The target here is a proteinase inhibitor from Mesangiospermae, the large group that holds most flowering plants, and the sequence shown may be only one domain of it. Proteins of this kind block enzymes that cut other proteins. The binder is a nanobody, a single antibody domain that usually grips its target with three loops, CDR1, CDR2 and CDR3. None of what follows has been tested at the bench: the structures and the outcomes alike are computed predictions.

Target sequence: SRRCPGKNAWPELVGKSGNMAAATVERENRNVHAIVLKEGSAMTKDFRCDRVWVIVNDHGVVTSVPHIT

Starting nanobody: QVQLVESGGGLVQPGGSLRLSCAASGFTDDDYVMAWFRQAPGKEREGVSWLILIIDFPTYVDSVKDRFTISRHNANNTVYLQMNMLKPEDTAIYYCAALDPFNYREDPDSVDYWGQGTQVTVSS

Modelled complex:
Amino acid sequence: SRRCPGKNAWPELVGKSGNMAAATVERENRNVHAIVLKEGSAMTKDFRCDRVWVIVNDHGVVTSVPHIT
Amino acid sequence: QVQLVESGGGLVQPGGSLRLSCAASGFTDDDYVMAWFRQAPGKEREGVSWLILIIDFPTYVDSVKDRFTISRHNANNTVYLQMNMLKPEDTAIYYCAALDPFNYREDPDSVDYWGQGTQVTVSS
Repeated sequence: SRRCPGKNAWPELVGKSGNMAAATVERENRNVHAIVLKEGSAMTKDFRCDRVWVIVNDHGVVTSVPHIT
Repeated sequence: QVQLVESGGGLVQPGGSLRLSCAASGFTDDDYVMAWFRQAPGKEREGVSWLILIIDFPTYVDSVKDRFTISRHNANNTVYLQMNMLKPEDTAIYYCAALDPFNYREDPDSVDYWGQGTQVTVSS
């Protein structure tokens, strides 16, 4: 596994708005940028300690656990 | 090609423990979520626990929290489910599952790969 400083996953944000979830992620770990993407978007396979994908459906609702990746 | 092989199921008395194992092969890196689902008689298959492999982050449904522990052995791509304080309502076929880390949910439709299942029976 890969270790990064601070909180690294936000299961409590599933079902919340993507914009609110992204703000919460960045507030709770100042080392990361949260990027809102729709389901099915192409994503790189590299690992970064400073990135969280916030995956949303067509209504902007978070559909998977945001986490450092 | 990803393959998942479960083991460790069996018959146990209430209050007992079992450890399920899932031997995974065909992964090239830590890009997957590994999970355990279960299906009780007459019920739909439901998620139990998930492990985000790349950051080693476990989650659990409330009914098993503090009794079950998901973990992995980094050296051999084996994922475990340690089940303690077992109750009759834990009786089910348990399935190992692998999911896309960016499309995983509690429902079984999010699963990319399933194991064959292993029966756990909790009875006096």

Residues are counted straight along each chain as shown, not by an antibody numbering scheme. The site on the target is a mostly greasy patch with polar edges. Trp53 and Ile55 lie on its strands, Pro11 in a helix, and Asn8, Ala9, Met43, Phe47, Val65, His67, Ile68 and Thr69 in loops. In the starting model, the binder's CDR2 covers one part of this patch with Ile52, Ile54, Ile55 and Phe57, while CDR3 covers another with Phe102 and Tyr104. Each candidate below alters the best design so far, called the incumbent, and replaces it only if it is predicted to bind better.

Will the target be bound less tightly after Leu53Phe and Asp56Gly in CDR2, together with Phe102Leu in CDR3? Yes, less tightly, according to the prediction. In the incumbent, Leu53 and Asp56 have no lasting contact with the target, but Phe102 lies against the target's Met43, Trp53, Ile55, His67 and Thr69. The model finds no reliable placement for the candidate, so its new contacts are unknown. Leucine has no aromatic ring, and losing that flat surface probably costs contact, though three changes share the blame. The starting design remains the incumbent.

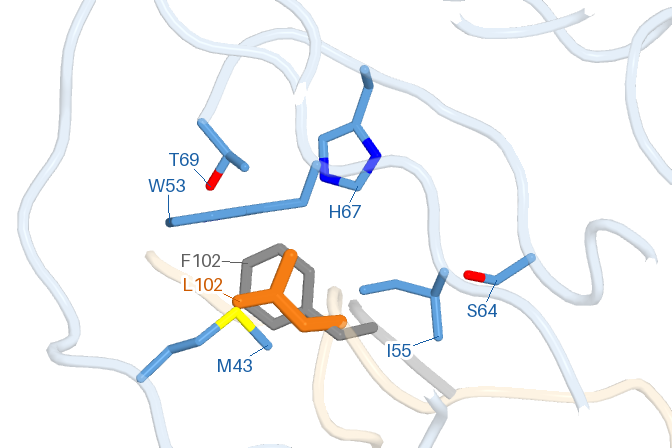
Phe102Leu near the target's Met43, Trp53, Ile55, Ser64, His67 and Thr69, with the old side chain in gray, the new one in orange and the target's residues in blue. These views use one predicted model apiece and draw its polar contacts as dashes; some don't hold up in repeat predictions, and the text doesn't count them.

Is the combination of Ile54Pro, Asp56Asn and Tyr104Glu likely to strengthen binding? No, it probably weakens it, and by a large margin. Before the changes, Ile54 in CDR2 rests on the target's Phe47, and Tyr104 in CDR3 rests on its Val65, while Asp56 touches nothing steadily. Afterwards the model cannot say with confidence where the binder sits. One likely factor is Glu104, which brings a negative charge to a spot where the neighbor is a greasy valine. The three changes are not separated, and none is kept.

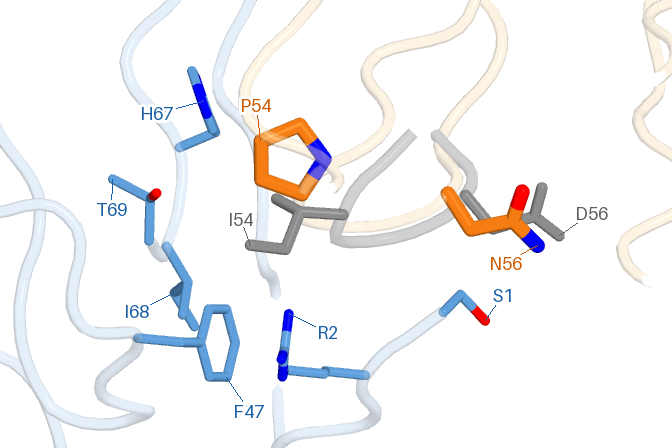
Ile54Pro and Asp56Asn, with the candidate laid onto the earlier design's pose, near the target's Ser1, Arg2, Phe47, His67, Ile68 and Thr69.

Is this binder a worse binder after Asp29Tyr in CDR1, Leu53Ile in CDR2 and Phe102Tyr in CDR3 than the incumbent is? No, it is expected to bind about the same. Positions 29 and 53 have no steady contact before or after. Tyr102 keeps all five of Phe102's neighbors, the target's Met43, Trp53, Ile55, His67 and Thr69, and adds hydrogen bonds with His67 and Thr69. Elsewhere, the binder's Ile52 gains Val65 while its Ile55 gives up Phe47. Tyrosine is still aromatic, which probably explains why the packing survives. A tie does not unseat the incumbent, so Phe102 stays.

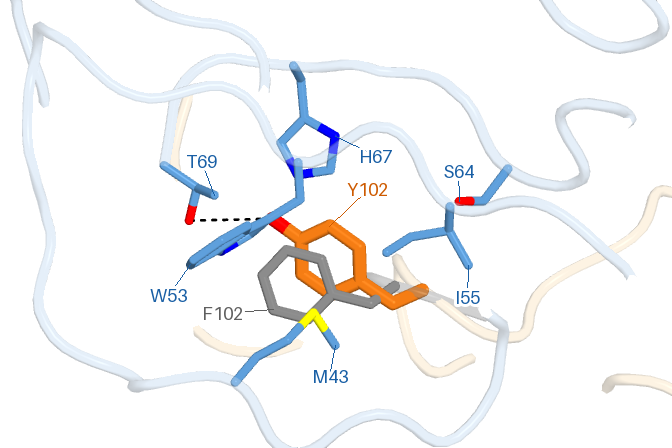
Phe102Tyr near the target's Met43, Trp53, Ile55, Ser64, His67 and Thr69.

Will the target be bound less tightly after Ile52Val and Phe57Leu in CDR2 with Phe102Met in CDR3? Yes, much less tightly, the model predicts. All three positions do work in the incumbent: Ile52 lies on the target's His67, Phe57 on Ala9 and Pro11, and Phe102 across Met43, Trp53, Ile55, His67 and Thr69. No trustworthy pose emerges for the candidate, so what replaces those contacts is unknown. Methionine is greasy but not aromatic, and it may cover the patch around Trp53 less well than phenylalanine. Which change does the most harm cannot be told, and the incumbent carries on unchanged.

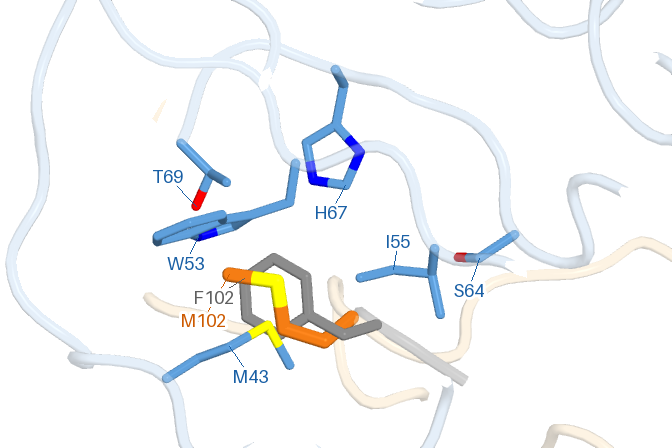
Phe102Met near the target's Met43, Trp53, Ile55, Ser64, His67 and Thr69.

Are Asp56Ser in CDR2 and Pro101Leu in CDR3 likely to strengthen binding? No, together they probably weaken it. Asp56 has no steady partner in the incumbent, and Pro101 only grazes the target's Ser64 and His67. The candidate's own pose is too uncertain to read. With so little contact at either position to begin with, the old contacts do not explain the loss. Both original residues stay in place.

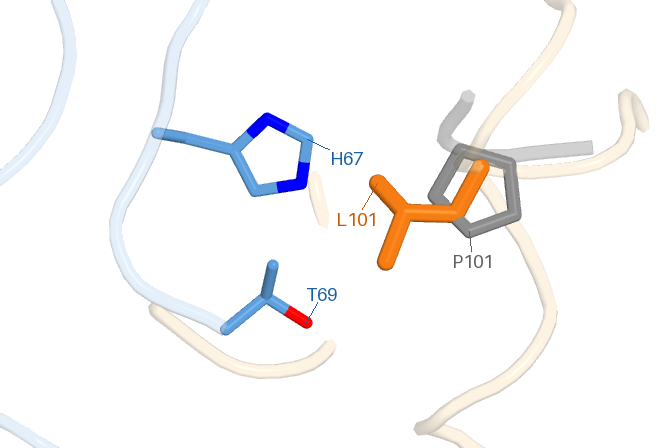
Pro101Leu, with the candidate laid onto the earlier design's pose, near the target's His67 and Thr69.

Is this binder a worse binder after Asp56Tyr and Pro101Gly than the incumbent is? Yes, it is predicted to bind worse. This time the pose can be read. Tyr56, in CDR2, gains a contact with the target's Ser1, where Asp56 had none. In CDR3, Gly101 loses even the light touch that Pro101 had on Ser64 and His67, and the neighboring Phe102 lets go of Thr69. Glycine has no side chain to offer the target, so the CDR3 side probably loses more than Tyr56 brings in. The two changes arrive together, and the incumbent keeps its place.

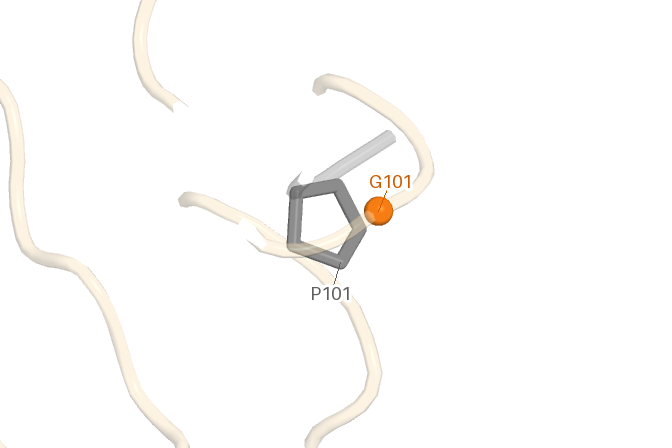
Pro101Gly, with the old binder laid onto the new pose and no target residue close enough to be drawn.

Will the target be bound less tightly after Ile54Gln alone? Yes, less tightly, by the model's estimate. Ile54 sits in CDR2 and presses on the target's Phe47. The model gives no dependable position for Gln54, so its contacts cannot be described. Isoleucine is greasy, like the phenylalanine it meets, while glutamine carries a polar amide that probably suits that neighbor less well. Because nothing else changes, the predicted loss belongs to this position. Ile54 is retained.

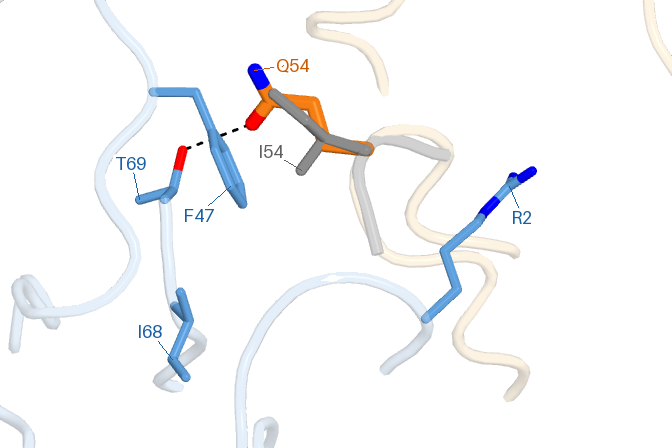
Ile54Gln near the target's Arg2, Phe47, Ile68 and Thr69.

Is a candidate with Ile54Glu in CDR2 and Pro101Phe and Tyr104Phe in CDR3 likely to strengthen binding? No, it probably weakens it greatly. The incumbent's Ile54 lies on the target's Phe47, Pro101 brushes Ser64 and His67, and Tyr104 covers Val65. The altered binder has no pose worth trusting. Glu54 would put a charge where a greasy side chain met an aromatic ring, a plausible source of trouble, but the other two changes may contribute as well. None of them goes forward.

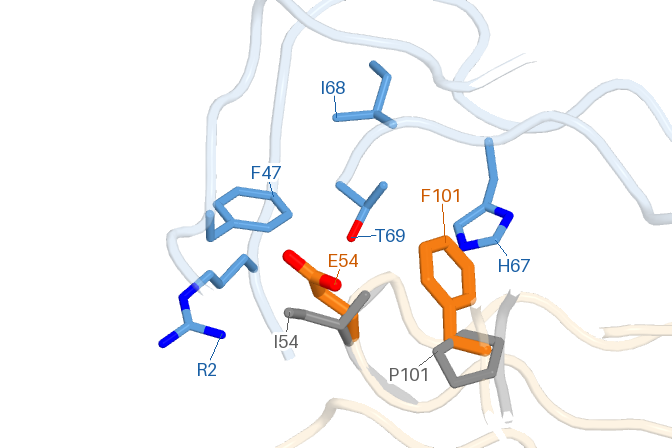
Ile54Glu and Pro101Phe, with the candidate laid onto the earlier design's pose, near the target's Arg2, Phe47, His67, Ile68 and Thr69.

Is this binder a worse binder after Phe57Trp and Phe102Leu than the incumbent is? Yes, it is predicted to bind far worse. Phe57, in CDR2, covers the target's Ala9 and Pro11, while Phe102, in CDR3, spans Met43, Trp53, Ile55, His67 and Thr69. Neither replacement can be placed with confidence. Tryptophan is larger than phenylalanine and may crowd the space beside Ala9 and Pro11. The candidate cannot show how much of the loss comes from each position, and both phenylalanines remain.

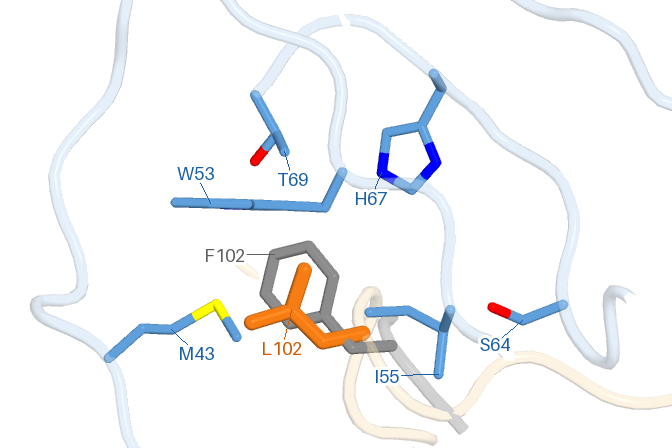
Phe102Leu near the target's Met43, Trp53, Ile55, Ser64, His67 and Thr69.

Will the target be bound less tightly after Leu53Asn and Ile54Tyr, side by side in CDR2? Yes, much less tightly, the prediction says. Leu53 has no steady contact to lose, whereas Ile54 rests on the target's Phe47. The new pose is again unclear. Tyrosine is bigger than isoleucine and carries a polar hydroxyl, so it may not settle into the same spot on Phe47. That remains a guess while Asn53 is also present. The incumbent is still the starting design.

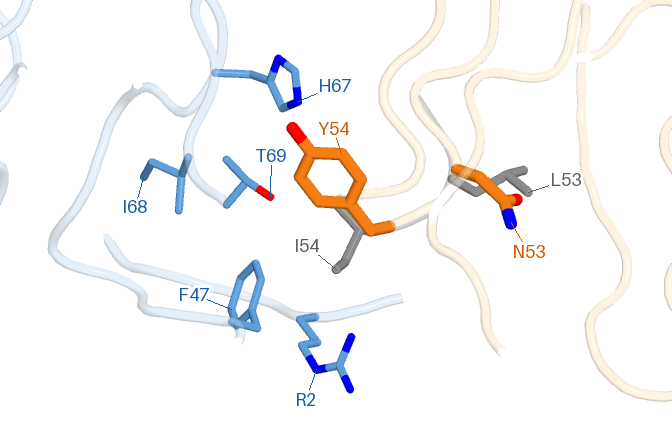
Ile54Tyr and Leu53Asn, with the candidate laid onto the earlier design's pose, near the target's Arg2, Phe47, His67, Ile68 and Thr69.

Are Pro101Gln and Phe102Leu, neighbors in CDR3, likely to strengthen binding? Yes, they are likely to. Pro101 barely reaches the target, but Gln101 packs against His67 and hydrogen-bonds with both His67 and Thr69. Leu102, by contrast, keeps only Met43 out of the five target residues that Phe102 covered. Glutamine's polar side chain can form hydrogen bonds that proline's cannot, which probably helps to outweigh the lost packing. The pair is judged as a pair, so this does not show that Leu102 is an improvement in itself. Gln101 and Leu102 are both carried forward in a new incumbent.

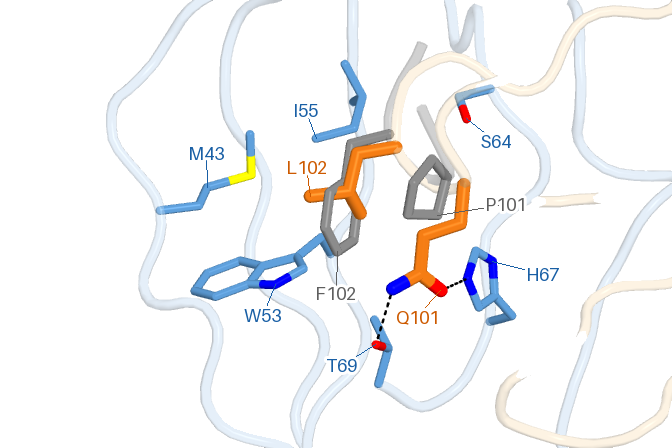
Phe102Leu and Pro101Gln near the target's Met43, Trp53, Ile55, Ser64, His67 and Thr69.

Is this binder a worse binder after Gln101Ile than the incumbent is? Yes, it is predicted to bind far worse. Gln101 is the CDR3 residue that packs on the target's His67 and hydrogen-bonds with His67 and Thr69. What Ile101 touches is unknown, for want of a confident pose. An isoleucine side chain cannot hydrogen-bond at all, so those polar links are probably what is missed. As the only change, it ties the large predicted loss to this position. Gln101 stays.

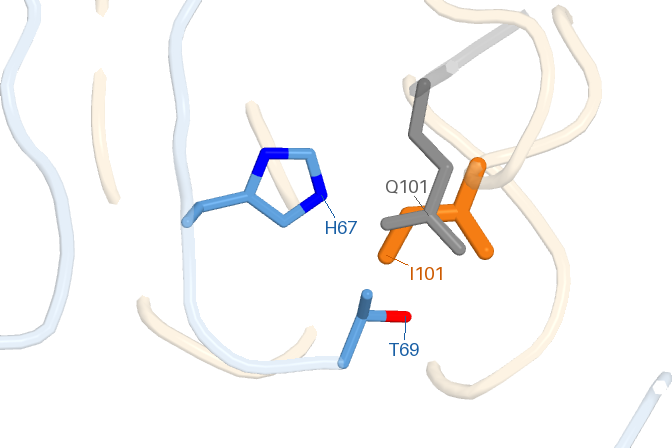
Gln101Ile near the target's His67 and Thr69.

Will the target be bound less tightly after Asp31Glu in CDR1? No, more tightly, according to the model. The contacts alone would suggest otherwise. In the incumbent, Asp31 forms a salt bridge with the target's Lys45, and Glu31 has no steady contact with the target. Both side chains are negatively charged, and glutamate is simply longer. The contacts do not explain the gain, so it is best left unexplained. Since this is a single change, the predicted improvement does belong to it, and Glu31 joins Gln101 and Leu102 in the new incumbent.

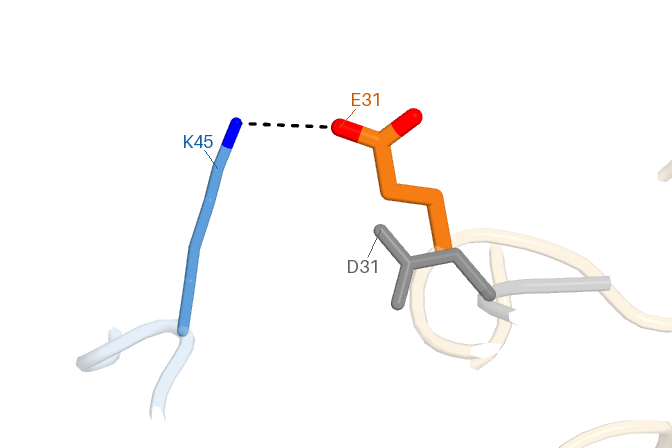
Asp31Glu near the target's Lys45.

Is a candidate with Ile55His and Phe57Arg in CDR2 and Arg105Ser in CDR3 likely to strengthen binding? No, it probably weakens it severely. In the incumbent, Ile55 packs on the target's Asn8 and His67, and Phe57 on Ala9 and Pro11. Arg105 touches Thr63 and forms a salt bridge with the target's Glu39. No firm pose is found once all three are altered. Arg57 would bring a positive charge to the nonpolar Ala9 and Pro11, which is one likely problem among several possible ones. All three changes are dropped.

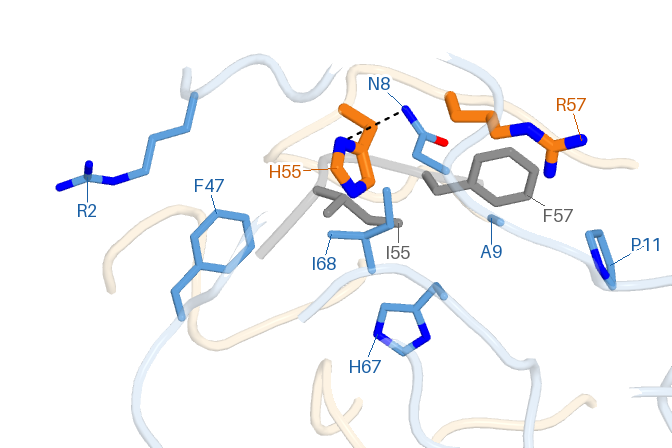
Ile55His and Phe57Arg near the target's Arg2, Asn8, Ala9, Pro11, Phe47, His67 and Ile68.

Is this binder a worse binder after Ile54Thr and Ile55Ser in CDR2 than the incumbent is? No, it is predicted to bind about the same, though the binder shifts on the target. Ile54 packed on the target's Arg2 and Phe47 and shared a backbone-to-backbone hydrogen bond with Arg2; Thr54 keeps only Phe47. Ser55 trades Asn8 and His67 for Phe47. Around them, Phe57 swaps Pro11 for Asn8, Ile52 loses Val65, and Tyr104 loses Ser64. In return, Gln101 adds a backbone hydrogen bond to His67, and Tyr104 gains one between backbones with Val65. The new hydrogen bonds probably make up for the lost packing. With no gain overall, both isoleucines stay.

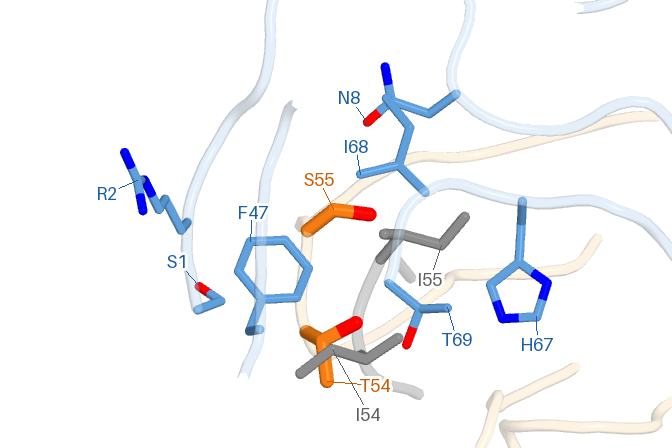
Ile54Thr and Ile55Ser near the target's Ser1, Arg2, Asn8, Phe47, His67, Ile68 and Thr69.

Will the target be bound less tightly after Ile55Val in CDR2 with Gln101Leu and Tyr104Met in CDR3? Yes, less tightly, the model expects, and in a different pose. Val55 holds on to the target's Asn8 and His67 and adds Ile68. Leu101 packs on Phe47 but gives up Gln101's hydrogen bonds with His67 and Thr69. Met104 also moves to Phe47, leaving Ser64 and Val65. Leucine's side chain cannot replace the lost hydrogen bonds, a probable part of the cost, though the three changes and the new pose are tangled together. The incumbent keeps Ile55, Gln101 and Tyr104.

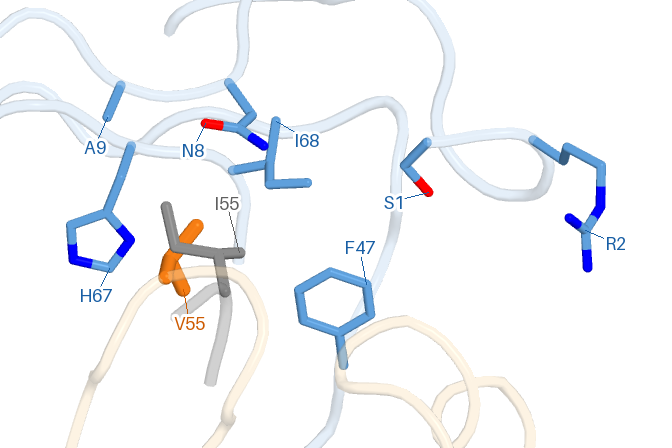
Ile55Val near the target's Ser1, Arg2, Asn8, Ala9, Phe47, His67 and Ile68.

Are Ile52Pro and Ile54Leu in CDR2, with Leu102Tyr in CDR3, likely to strengthen binding? No, they probably weaken it by a wide margin. Ile52 lies on the target's Val65 and His67. Ile54 packs on Arg2 and Phe47, with a backbone-to-backbone hydrogen bond to Arg2, and Leu102 touches Met43. The candidate's arrangement cannot be read reliably. Proline is rigid and may disturb the shape of CDR2, but the model does not isolate it from the other two. The incumbent is unchanged.

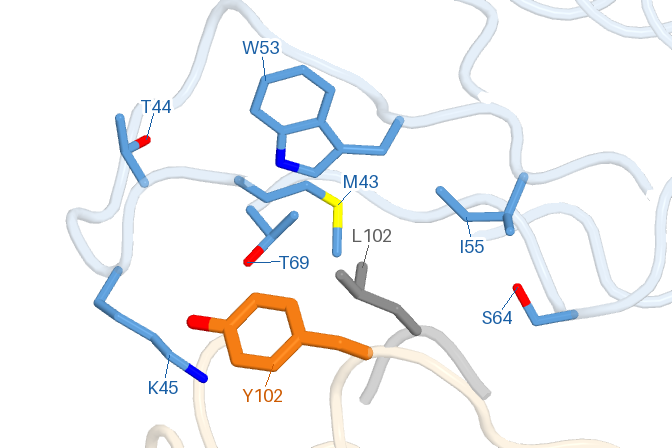
Leu102Tyr near the target's Met43, Thr44, Lys45, Trp53, Ile55, Ser64 and Thr69.

Is this binder a worse binder after Phe57Thr in CDR2 with Leu102Phe and Tyr104Ile in CDR3 than the incumbent is? No, it is predicted to bind far better. Thr57 leaves the target's Ala9 and Pro11 but packs on Asn8 and hydrogen-bonds to it. Phe102 covers Met43, Trp53, Ile55 and Thr69, where Leu102 had only Met43. Ile104 keeps Val65 and adds a backbone-to-backbone hydrogen bond with it. The backbones of Phe102, Asn103 and Ile104 all hydrogen-bond to Ser64. In CDR2, Ile55 gains Phe47 and Asp56 gains Ser1.

There are losses too: Ile52 leaves Val65, Ile54 stops packing on Arg2, and Arg105 gives up its salt bridge with Glu39. The wider contact of an aromatic ring at 102 is probably one reason for the gain, but the credit belongs to the three changes jointly. Thr57, Phe102 and Ile104 are carried forward with Glu31 and Gln101.

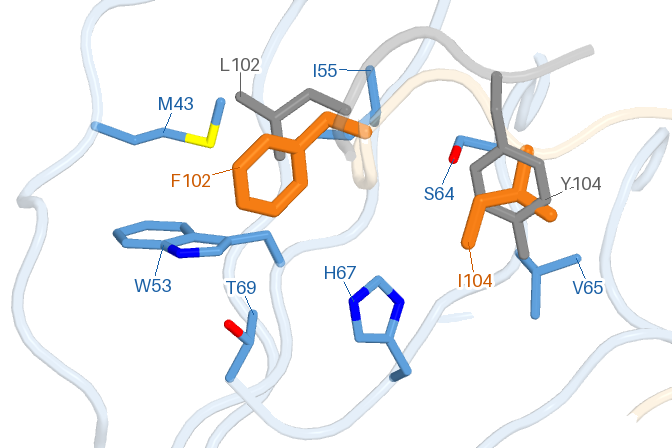
Leu102Phe and Tyr104Ile near the target's Met43, Trp53, Ile55, Ser64, Val65, His67 and Thr69.

Will the target be bound less tightly after Asp56Asn in CDR2 with Ile104Met and Arg105Pro in CDR3? Yes, far less tightly, by prediction. Asn56 still packs on the target's Ser1. Met104 moves from Val65 to Thr63, in both its packing and its backbone-to-backbone hydrogen bond. Pro105 packs on Val65, where Arg105 only skimmed Thr63. Ile52 gains Val65 and Phe102 gains His67. Against this, Gln101 loses its hydrogen bond with Thr69, and the backbones of Phe102, Ile104 and Asn103 lose theirs to Ser64. Those polar links probably count for more than the added packing. The incumbent stands.

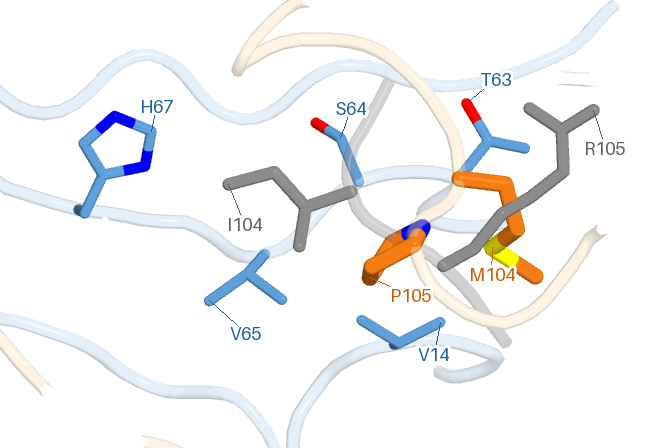
Ile104Met and Arg105Pro near the target's Val14, Thr63, Ser64, Val65 and His67.

The best design overall is therefore the one carrying Glu31, Thr57, Gln101 and Ile104, with Phe102 as it was at the start. It is predicted to bind far better than the starting nanobody.

Best design: QVQLVESGGGLVQPGGSLRLSCAASGFTDDEYVMAWFRQAPGKEREGVSWLILIIDTPTYVDSVKDRFTISRHNANNTVYLQMNMLKPEDTAIYYCAALDQFNIREDPDSVDYWGQGTQVTVSS

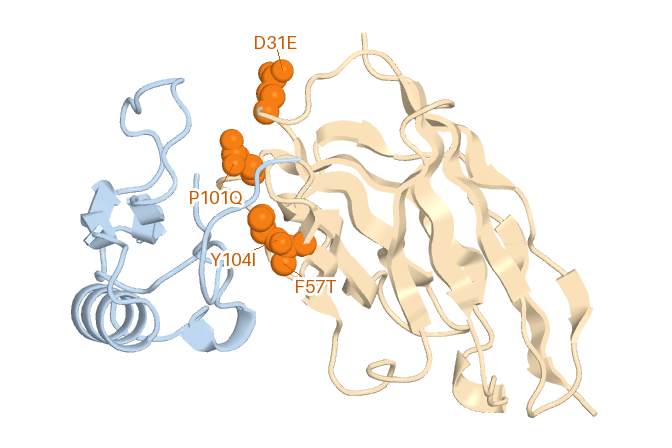
The whole final complex, with the target in pale blue, the binder in pale orange and the side chains that differ from the start as orange spheres.

What, then, does this target want from a binder? The predictions favor a CDR3 that mixes greasy and polar contact. Position 101 asks for a side chain that can hydrogen-bond with the target's His67 and Thr69. Glutamine does so, and replacing it with isoleucine alone is predicted to be very costly. Position 102 seems best served by an aromatic ring over Met43, Trp53 and Ile55. Tyrosine looks about as good as phenylalanine in one combination, while leucine makes fewer contacts even in the candidate where it gains. At 104, isoleucine against Val65 belongs to the strongest design; glutamate, phenylalanine and methionine appear only in weaker candidates, always with other changes.

In CDR2, position 54 favors a greasy side chain against Phe47. Glutamine alone is predicted to hurt there, and a charge is best avoided, though threonine is tolerated alongside Ser55. Isoleucine serves well at 52, on His67, and at 55, beside Asn8, Phe47 and His67. At 57, a small polar threonine next to Asn8 goes with the largest predicted gain, whereas leucine, tryptophan and arginine appear only in losing combinations.

Some lessons stay open. Glu31 is predicted to help without any visible contact, and the loss of Arg105's salt bridge coincides with a large predicted gain, so a salt bridge at the edge is no guarantee of tighter binding here. Asp56 is never changed alone, so its own worth is unknown. The safest course the predictions suggest is to keep the polar links to Ser64, His67 and Thr69 while keeping the greasy patch covered.